# Reading a Binder Against YtxJ: What Does Each Substitution Do?

A cysteine followed directly by a proline: that is the landmark of this site. It belongs to YtxJ, a redox-active protein of the bacillithiol system in Bacilli, and around it lie a helix with exposed arginines and loops carrying histidines and a glycine. What should a small protein place against such a surface?

Target, YtxJ: MIEVSTENEWQEQVSHVMTPYLLFKHSTTCPISAGAYREVVRFDQRGELPIYLVKVIESRPLSLQLADVFHVPHASPQVILMNKGNPVWNTSHGRITEKNLLAAVSSVSNL
Starting binder, 69 residues: NPPPEFTERDERLMREFSDILFEQGEERARRILDRMRREAGDNPHDRAMYRALRQIFEEVKAELEARRQ

Folding the sequences together gives this model.
């Protein structure tokens, strides 16, 4: 998992990626976030695709910018599946599970 | 700071509550919150769980409202 903290880091590292990746918005203050974080870490160990982590409190300008640009309402914890530079699936809160991540990623891999 | 004393079972209950709110709606989730509030009494763990579920309720409700706009 690769942490991205600033708009410049986003532009340099992620904004041009056209292959599938996950964007993970994480917060340490949300009571459900510890469970979601463990689920995402578990999924990342499978090595299916890159996962970029944004800490929504520490990197709030970037977090809000991404919600605006992608037209995906902000939530934390939240995972967004990106393909060809566009959001194609997202989930949040208790629905962030290894099973759901695998299902979503598998559906894009068939394309 | 992570909430003290939350076990894996507690986190499963939080996830289940989130799922109820997404899948079954606000009314059922509100009834669960009201029950938790009534049953918590002076028990610190039960009060902490109630506060956690209330925060989840408000955050999911805000997300659902934002998606309708």
């Amino acid at each position: 998992m690769i942490e991205v903290s600033t708009e410049n880091e986003w532009q340099e590292q992620v904004s041009h990626v056209m292959t599938p990746y996950l964007l993970f918005k994480h917060s340490t203050t949300c009571p459900i976030s510890a469970g979601a974080y463990r689920e995402v870490v578990r999924f990342d160990q499978r090595g299916e695709l890159p996962i970029y982590l944004v800490k929504v409190i520490e990197s709030r300008p970037l977090s809000l910018q991404l919600a605006d640009v992608f037209h995906v309402p902000h939530a934390s914890p939240q995972v967004i599946l990106m393909n060809k530079g566009n959001p194609v699936w997202n989930t949040s809160h208790g629905r962030i599970t290894e099973k759901n991540l695998l299902a979503a990623v598998s559906s894009v891999s068939n394309l | 700071n992570p909430p003290p004393e939350f076990t894996e079972r507690d986190e499963r209950l939080m996830r289940e509550f989130s799922d109820i709110l997404f899948e079954q709606g606000e009314e059922r989730a509100r009834r669960i919150l009201d029950r938790m509030r009534r049953e918590a009494g002076d028990n610190p763990h039960d009060r902490a769980m109630y506060r956690a579920l209330r925060q989840i309720f408000e955050e999911v409700k805000a997300e659902l409202e934002a998606r309708r706009q």

The landmark is the target's Cys30 and Pro31. The target's helix runs on through Ala34, Gly35, Arg38 and Glu39, and its loops bring in His74 to Ser76 and His93 to Arg95. The binder meets them with helix 1 and helix 3. Structures and outcomes alike are computed here; no experiment has tested them.

Every substitution is made in the binder, and each design is compared with the reference, the best design so far.

## E11W + E59H

Characterise the binding outcome of E11W on helix 1 together with E59H on helix 3.

Prediction: Much improved binding; both substitutions enter the reference.

Glu11 forms a salt bridge with the target's Arg38. Trp11 instead lies over the target's Ala34, Gly35 and Arg38, while the binder's Glu8 now pairs with Arg38 and Arg42. Glu59 makes only slight contact; His59 packs against Cys30 and hydrogen-bonds to the backbone of Ser76. A broad aromatic ring probably suits the shallow Ala34–Gly35 surface, but the two changes are not separated.

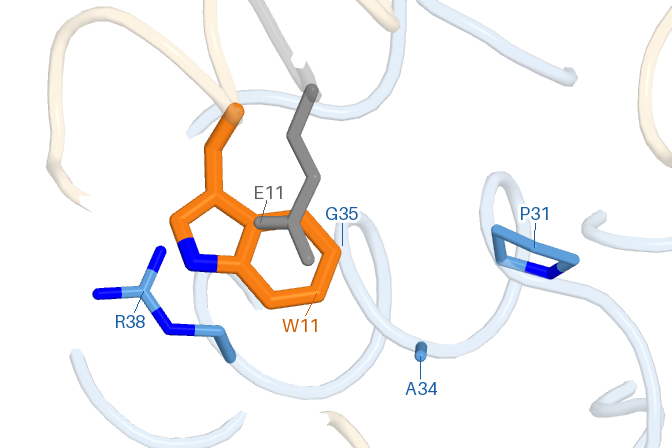
E11W, with the old side chain in gray, the new one in orange, and the target's Pro31, Ala34, Gly35 and Arg38 in blue. These views use one predicted model apiece and draw its polar contacts as dashes; only those that persist from model to model count as bonds in the text.

## Q55Y + I56T

Relative to the reference, would Q55Y + I56T, neighbors on helix 3, be expected to raise or lower binding?

Prediction: Lower it, by a wide margin; the reference stands.

In the reference, Gln55 packs on the target's Pro31, and Ile56 on Pro31 and Ile32. The modelled variant has no dependable placement, so there are no new contacts to read. Tyrosine's extra bulk beside Pro31 may be part of the trouble, though this pair cannot show it.

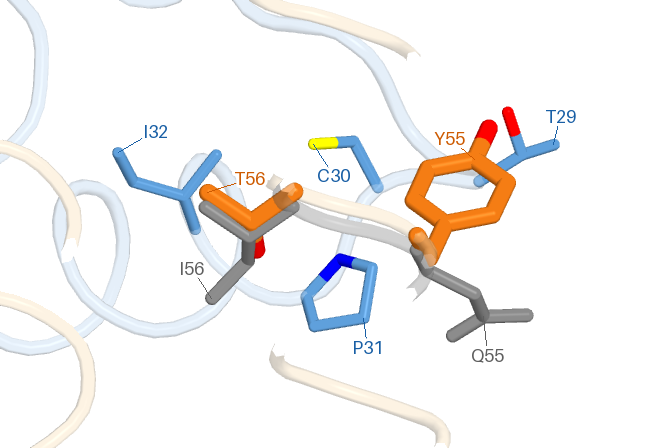
Q55Y and I56T near the target's Thr29, Cys30, Pro31 and Ile32.

## R15D + A52F

Would R15D on helix 1 with A52F on helix 3 be a gain or a loss for binding?

Prediction: A large loss; neither substitution is kept.

Arg15 pairs with the target's Glu39 and rests on Gly94, while Ala52 sits against Pro31. Asp15 would put a negative charge near Glu39, a likely repulsion, and Phe52 may be too large for its spot. The computed complex is too uncertain to divide the blame.

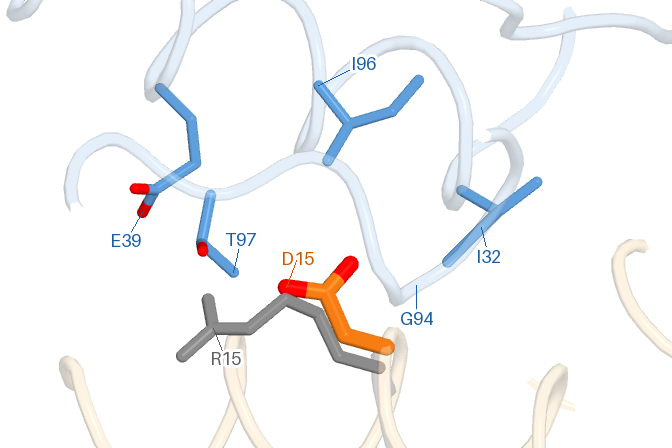
R15D, laid onto the earlier design's pose, with the target's Ile32, Glu39, Gly94, Ile96 and Thr97.

## E23D + A52F

Tell me whether the E23D + A52F variant is predicted to gain or lose affinity for the target.

Prediction: It loses affinity, and heavily; the reference is unchanged.

Glu23, on helix 1, forms a salt bridge with the target's Arg95. Aspartate keeps the charge but is shorter, so it may reach less well. Phe52 again replaces the small alanine at Pro31. With no trustworthy arrangement of the variant, the two effects stay entangled.

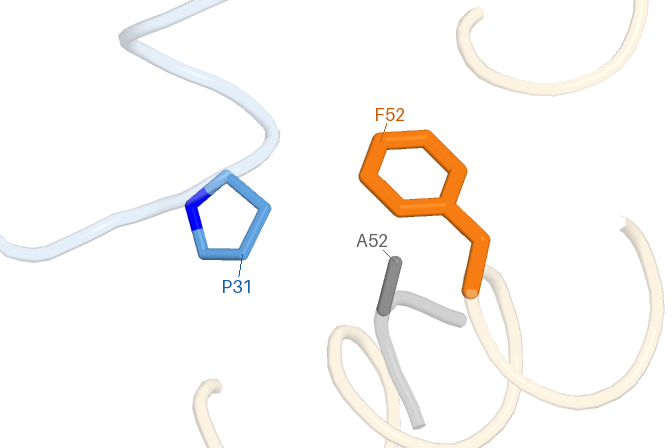
A52F beside the target's Pro31.

## E63L

Does E63L, a single substitution on helix 3, undermine what the reference already does well?

Prediction: Yes, it undermines it badly; Glu63 stays.

Glu63 packs on the target's Ala75 and hydrogen-bonds to the backbone of Ser76 and to His93. Leucine is similar in size but can form no side-chain hydrogen bond, which probably leaves these polar partners unsatisfied. No second change shares the blame, although the model does not settle where the variant sits.

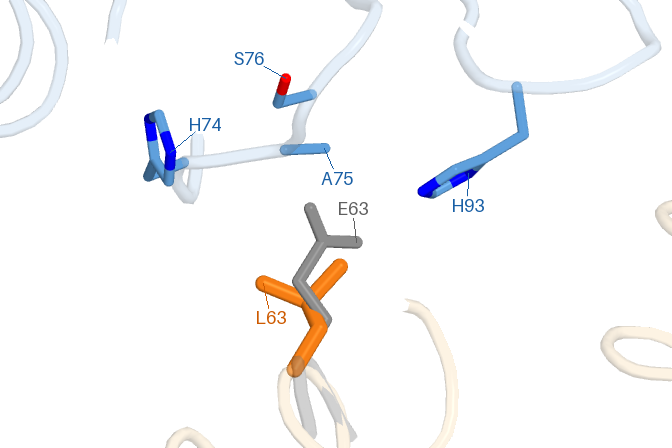
E63L, laid onto the earlier design's pose, with the target's His74, Ala75, Ser76 and His93.

## S18G + A52F

Characterise the binding outcome of S18G on helix 1 with A52F on helix 3.

Prediction: Severely impaired binding; the reference keeps Ser18 and Ala52.

Ser18 touches the target's Ile32, and Ala52 touches Pro31. Glycine removes the serine side chain and tends to loosen a helix, while phenylalanine adds bulk at position 52. Either could hurt. The variant's interface is not predicted reliably, so contacts cannot decide between them.

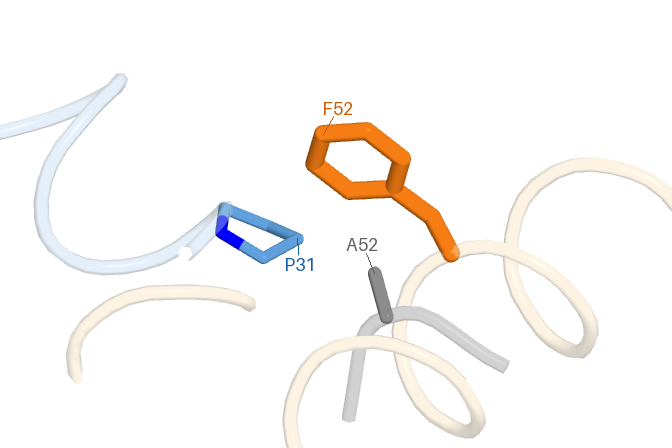
A52F beside the target's Pro31, here from the design that also carries S18G.

## R15K + A52I

Relative to the reference, would R15K + A52I be expected to raise or lower binding?

Prediction: Lower it, strongly; nothing is carried forward.

Lys15 keeps the positive charge that Arg15 offers the target's Glu39, so charge alone does not explain the result. Ile52 is smaller than phenylalanine but still larger than alanine, and crowding at Pro31 remains a reasonable suspicion. Without a settled pose, it is no more than that.

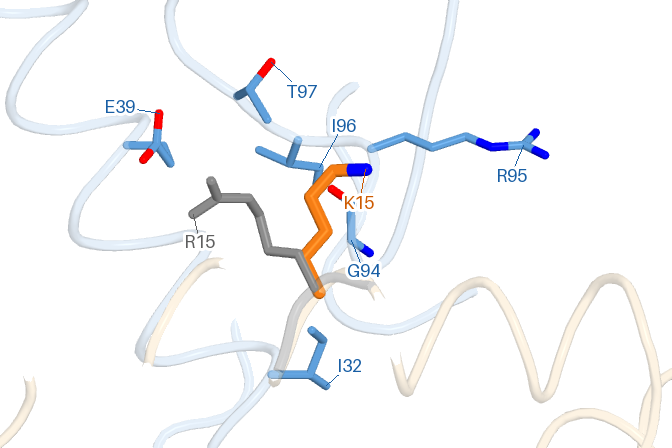
R15K, laid onto the earlier design's pose, with the target's Ile32, Glu39, Gly94, Arg95, Ile96 and Thr97.

## P2E + D19R

Would P2E in the N-terminal loop with D19R on helix 1 be a gain or a loss for binding?

Prediction: A loss, and a large one; both positions revert.

Pro2 packs on the target's Ala34, and Asp19 only grazes Gly94 and Arg95. Arg19 would bring a positive charge toward the target's Arg95, so repulsion is plausible; Glu2 would replace an apolar contact with a charge. The model offers no firm interface in which to check either idea.

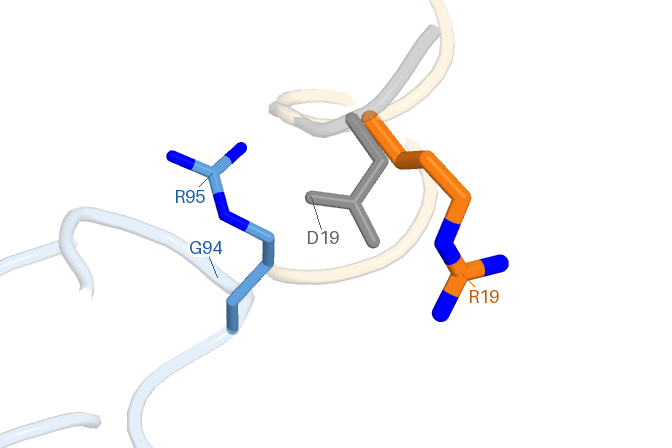
D19R near the target's Gly94 and Arg95.

## D19N

Tell me whether the D19N variant, changed at that same helix 1 position, is predicted to gain or lose affinity.

Prediction: It gains affinity, plainly; Asn19 joins the reference.

Where Asp19 makes only slight contact, Asn19 packs on the target's Gly94 and Arg95 and hydrogen-bonds to the backbone of both. The binder's Ser18 also hydrogen-bonds to the backbone of Gly94. A neutral amide, able both to donate and to accept hydrogen bonds, probably suits this exposed loop backbone.

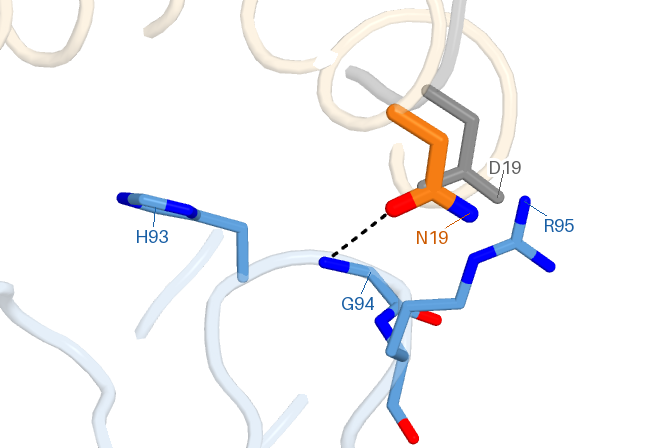
D19N with the target's His93, Gly94 and Arg95.

## I56T

Does I56T, now on its own, undermine what the reference already does well?

Prediction: Yes, it undermines it, though not drastically; Ile56 is retained.

Ile56 packs on the target's Pro31 and Ile32; Thr56 keeps only Ile32. The binder's Met14 moves onto Pro31, but Asn19 loses its backbone hydrogen bonds to Gly94 and Arg95. The smaller, more polar side chain likely gives up some apolar contact. Since threonine alone still yields a readable complex, Tyr55 looks the more damaging half of the earlier Q55Y + I56T pair.

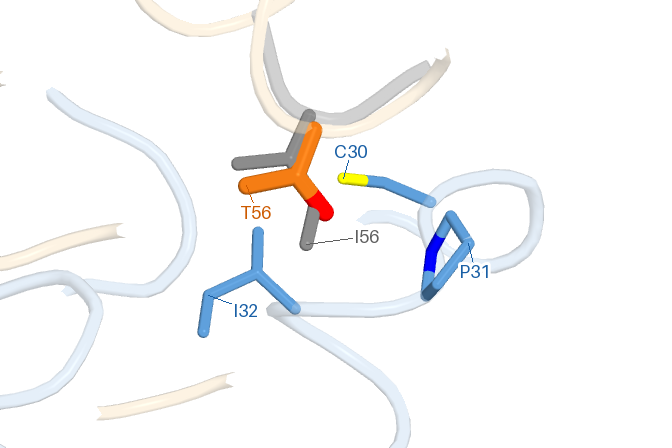
I56T with the target's Cys30, Pro31 and Ile32.

## W11E + R67Q

Characterise the binding outcome of W11E on helix 1 with R67Q on helix 3.

Prediction: Severely impaired binding; Trp11 and Arg67 remain.

Glu11 recovers a salt bridge with the target's Arg38, but the tryptophan's packing on Ala34 and Gly35 goes, and the binder's Glu8 loses its own bridge to Arg38. Gln67 still hydrogen-bonds to the backbone of His74, as Arg67 does. The lost aromatic surface is thus the likelier cause, though the pair leaves it unproven.

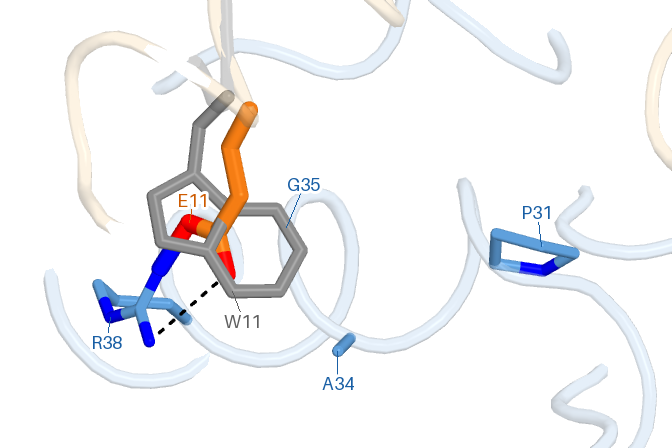
W11E with the target's Pro31, Ala34, Gly35 and Arg38.

## V60Q + E63S

Relative to the reference, would V60Q + E63S, both on helix 3, be expected to raise or lower binding?

Prediction: Lower it, by a large step; the reference holds.

Gln60 packs on the target's His93, which Val60 only brushes. Ser63, however, has no steady contact, where Glu63 reaches Ala75, Ser76 and His93. Serine is polar but probably too short. Asn19's hydrogen bonds to the Gly94 and Arg95 backbone vanish as well.

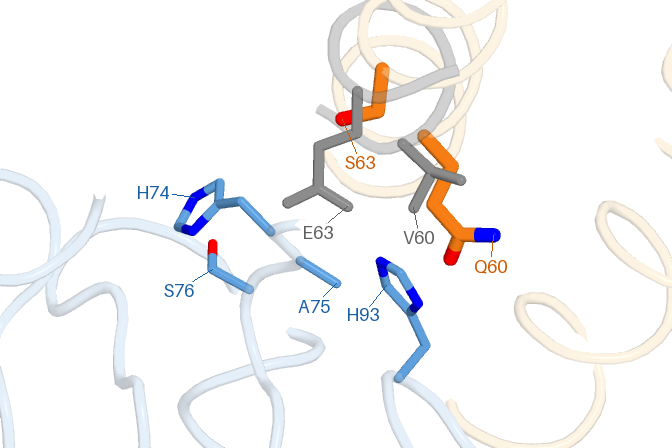
V60Q and E63S with the target's His74, Ala75, Ser76 and His93.

## M14R + E23Q

Would M14R + E23Q, both on helix 1, be a gain or a loss for binding?

Prediction: A heavy loss; both substitutions are dropped.

Met14 lies lightly against the target's Pro31 and Ile32, an apolar patch where arginine's charge is probably unwelcome. Gln23 lacks the charge with which Glu23 pairs to Arg95. Either change could matter, and the uncertain model does not say which does.

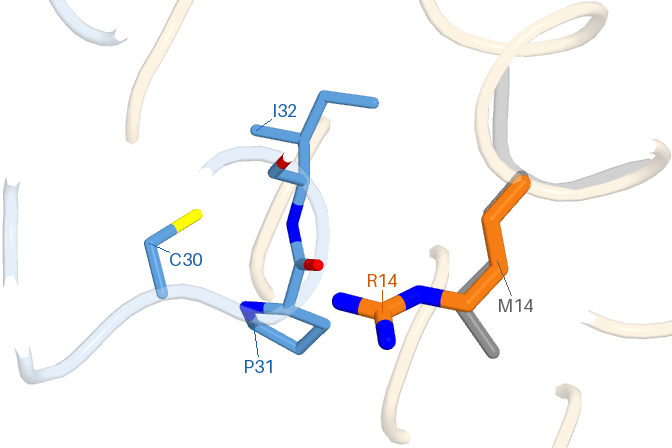
M14R, laid onto the earlier design's pose, with the target's Cys30, Pro31 and Ile32.

## F22E + I56T

Tell me whether the F22E + I56T variant, spanning helices 1 and 3, is predicted to gain or lose affinity.

Prediction: It gains affinity, plainly; both substitutions enter the reference.

Phe22 packs on the target's His93. Glu22 keeps that contact, adds a hydrogen bond to His93 and forms a salt bridge with Arg95. Met14 now packs on Pro31 and Ile32, though Ser18 and Asn19 lose backbone hydrogen bonds. Because I56T alone is predicted to weaken the same reference, F22E appears to more than repay its cost, probably through opposite charge at Arg95.

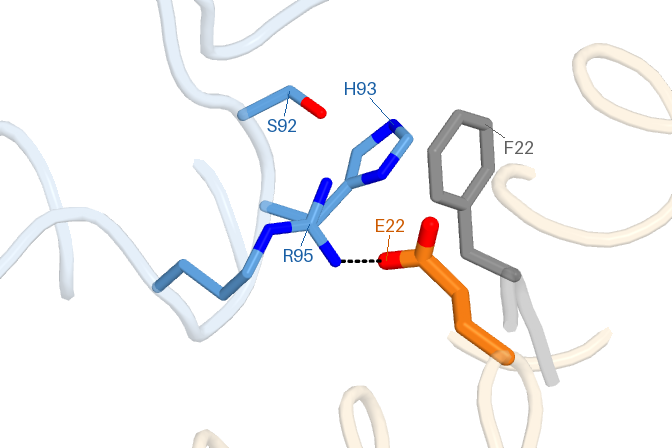
F22E with the target's Ser92, His93 and Arg95.

## T56I + R67Q

Does T56I + R67Q, both on helix 3, undermine what the reference already does well?

Prediction: No, it keeps pace; with no clear advantage, it is not adopted.

Ile56 regains the target's Pro31 alongside Ile32, and Gln67 hydrogen-bonds to the backbone of His74. Against that, the binder's Met14 loses both Pro31 and Ile32. The apolar contacts seem to be traded rather than added.

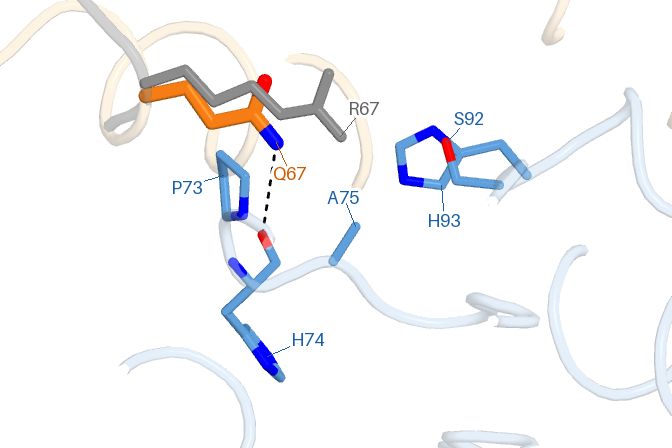
R67Q with the target's Pro73, His74, Ala75, Ser92 and His93.

## R15Q + T56S

Characterise the binding outcome of R15Q on helix 1 with T56S on helix 3.

Prediction: Severely impaired binding; Arg15 and Thr56 stay.

Gln15 still packs on the target's Gly94 and hydrogen-bonds to Glu39, but without arginine's charge. Ser56 still touches Ile32, while Met14 loses it. A weaker link to Glu39 may contribute, yet such modest contact changes do not fully explain so large a drop.

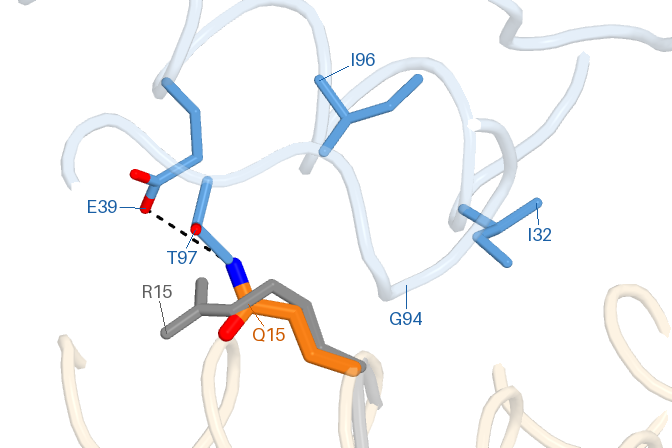
R15Q with the target's Ile32, Glu39, Gly94, Ile96 and Thr97.

## The design that stands

The overall best is the F22E + I56T design, which also carries E11W, E59H and D19N. It is predicted to bind far better than the start.

Final binder: NPPPEFTERDWRLMREFSNILEEQGEERARRILDRMRREAGDNPHDRAMYRALRQTFEHVKAELEARRQ

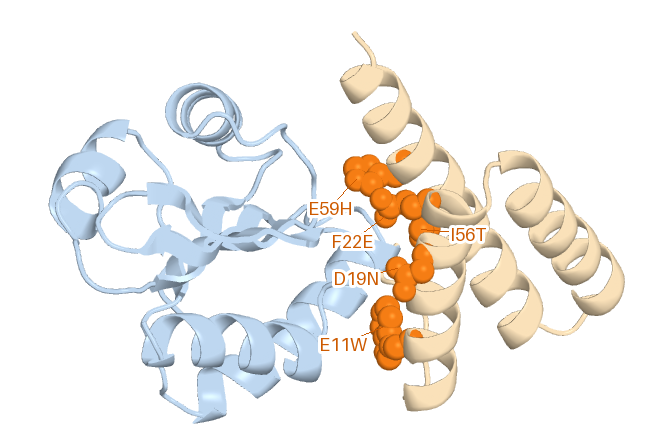
The whole final complex, target pale blue and binder pale orange, with side chains that differ from the start as orange spheres.

## What does this target want from a binder?

Along the target's helix, the predictions favor a broad aromatic at binder position 11 over Ala34 and Gly35, with Glu8 free to pair with Arg38 and Arg42. Arginine at 15 is the safe choice facing Glu39: aspartate, lysine and glutamine all fare badly, though always with a partner substitution.

Around Pro31 and Ile32, they favor a small residue at 52. Every design with phenylalanine or isoleucine there falls sharply, again never alone. Position 56 depends on context: threonine costs binding by itself but is tolerated beside Glu22. Met14 suits the apolar patch, and Gln55 is best left alone.

At the loops, the clearest lessons come from single substitutions: asparagine at 19 for the Gly94–Arg95 backbone, and glutamate rather than leucine at 63 for Ser76 and His93. Glutamate at 22 answers Arg95, and histidine at 59 fits beside Cys30, though its share of the credit is unresolved.

What should be avoided? Extra bulk against Pro31, positive charge facing Arg95, and side chains at 63 that cannot reach or hydrogen-bond.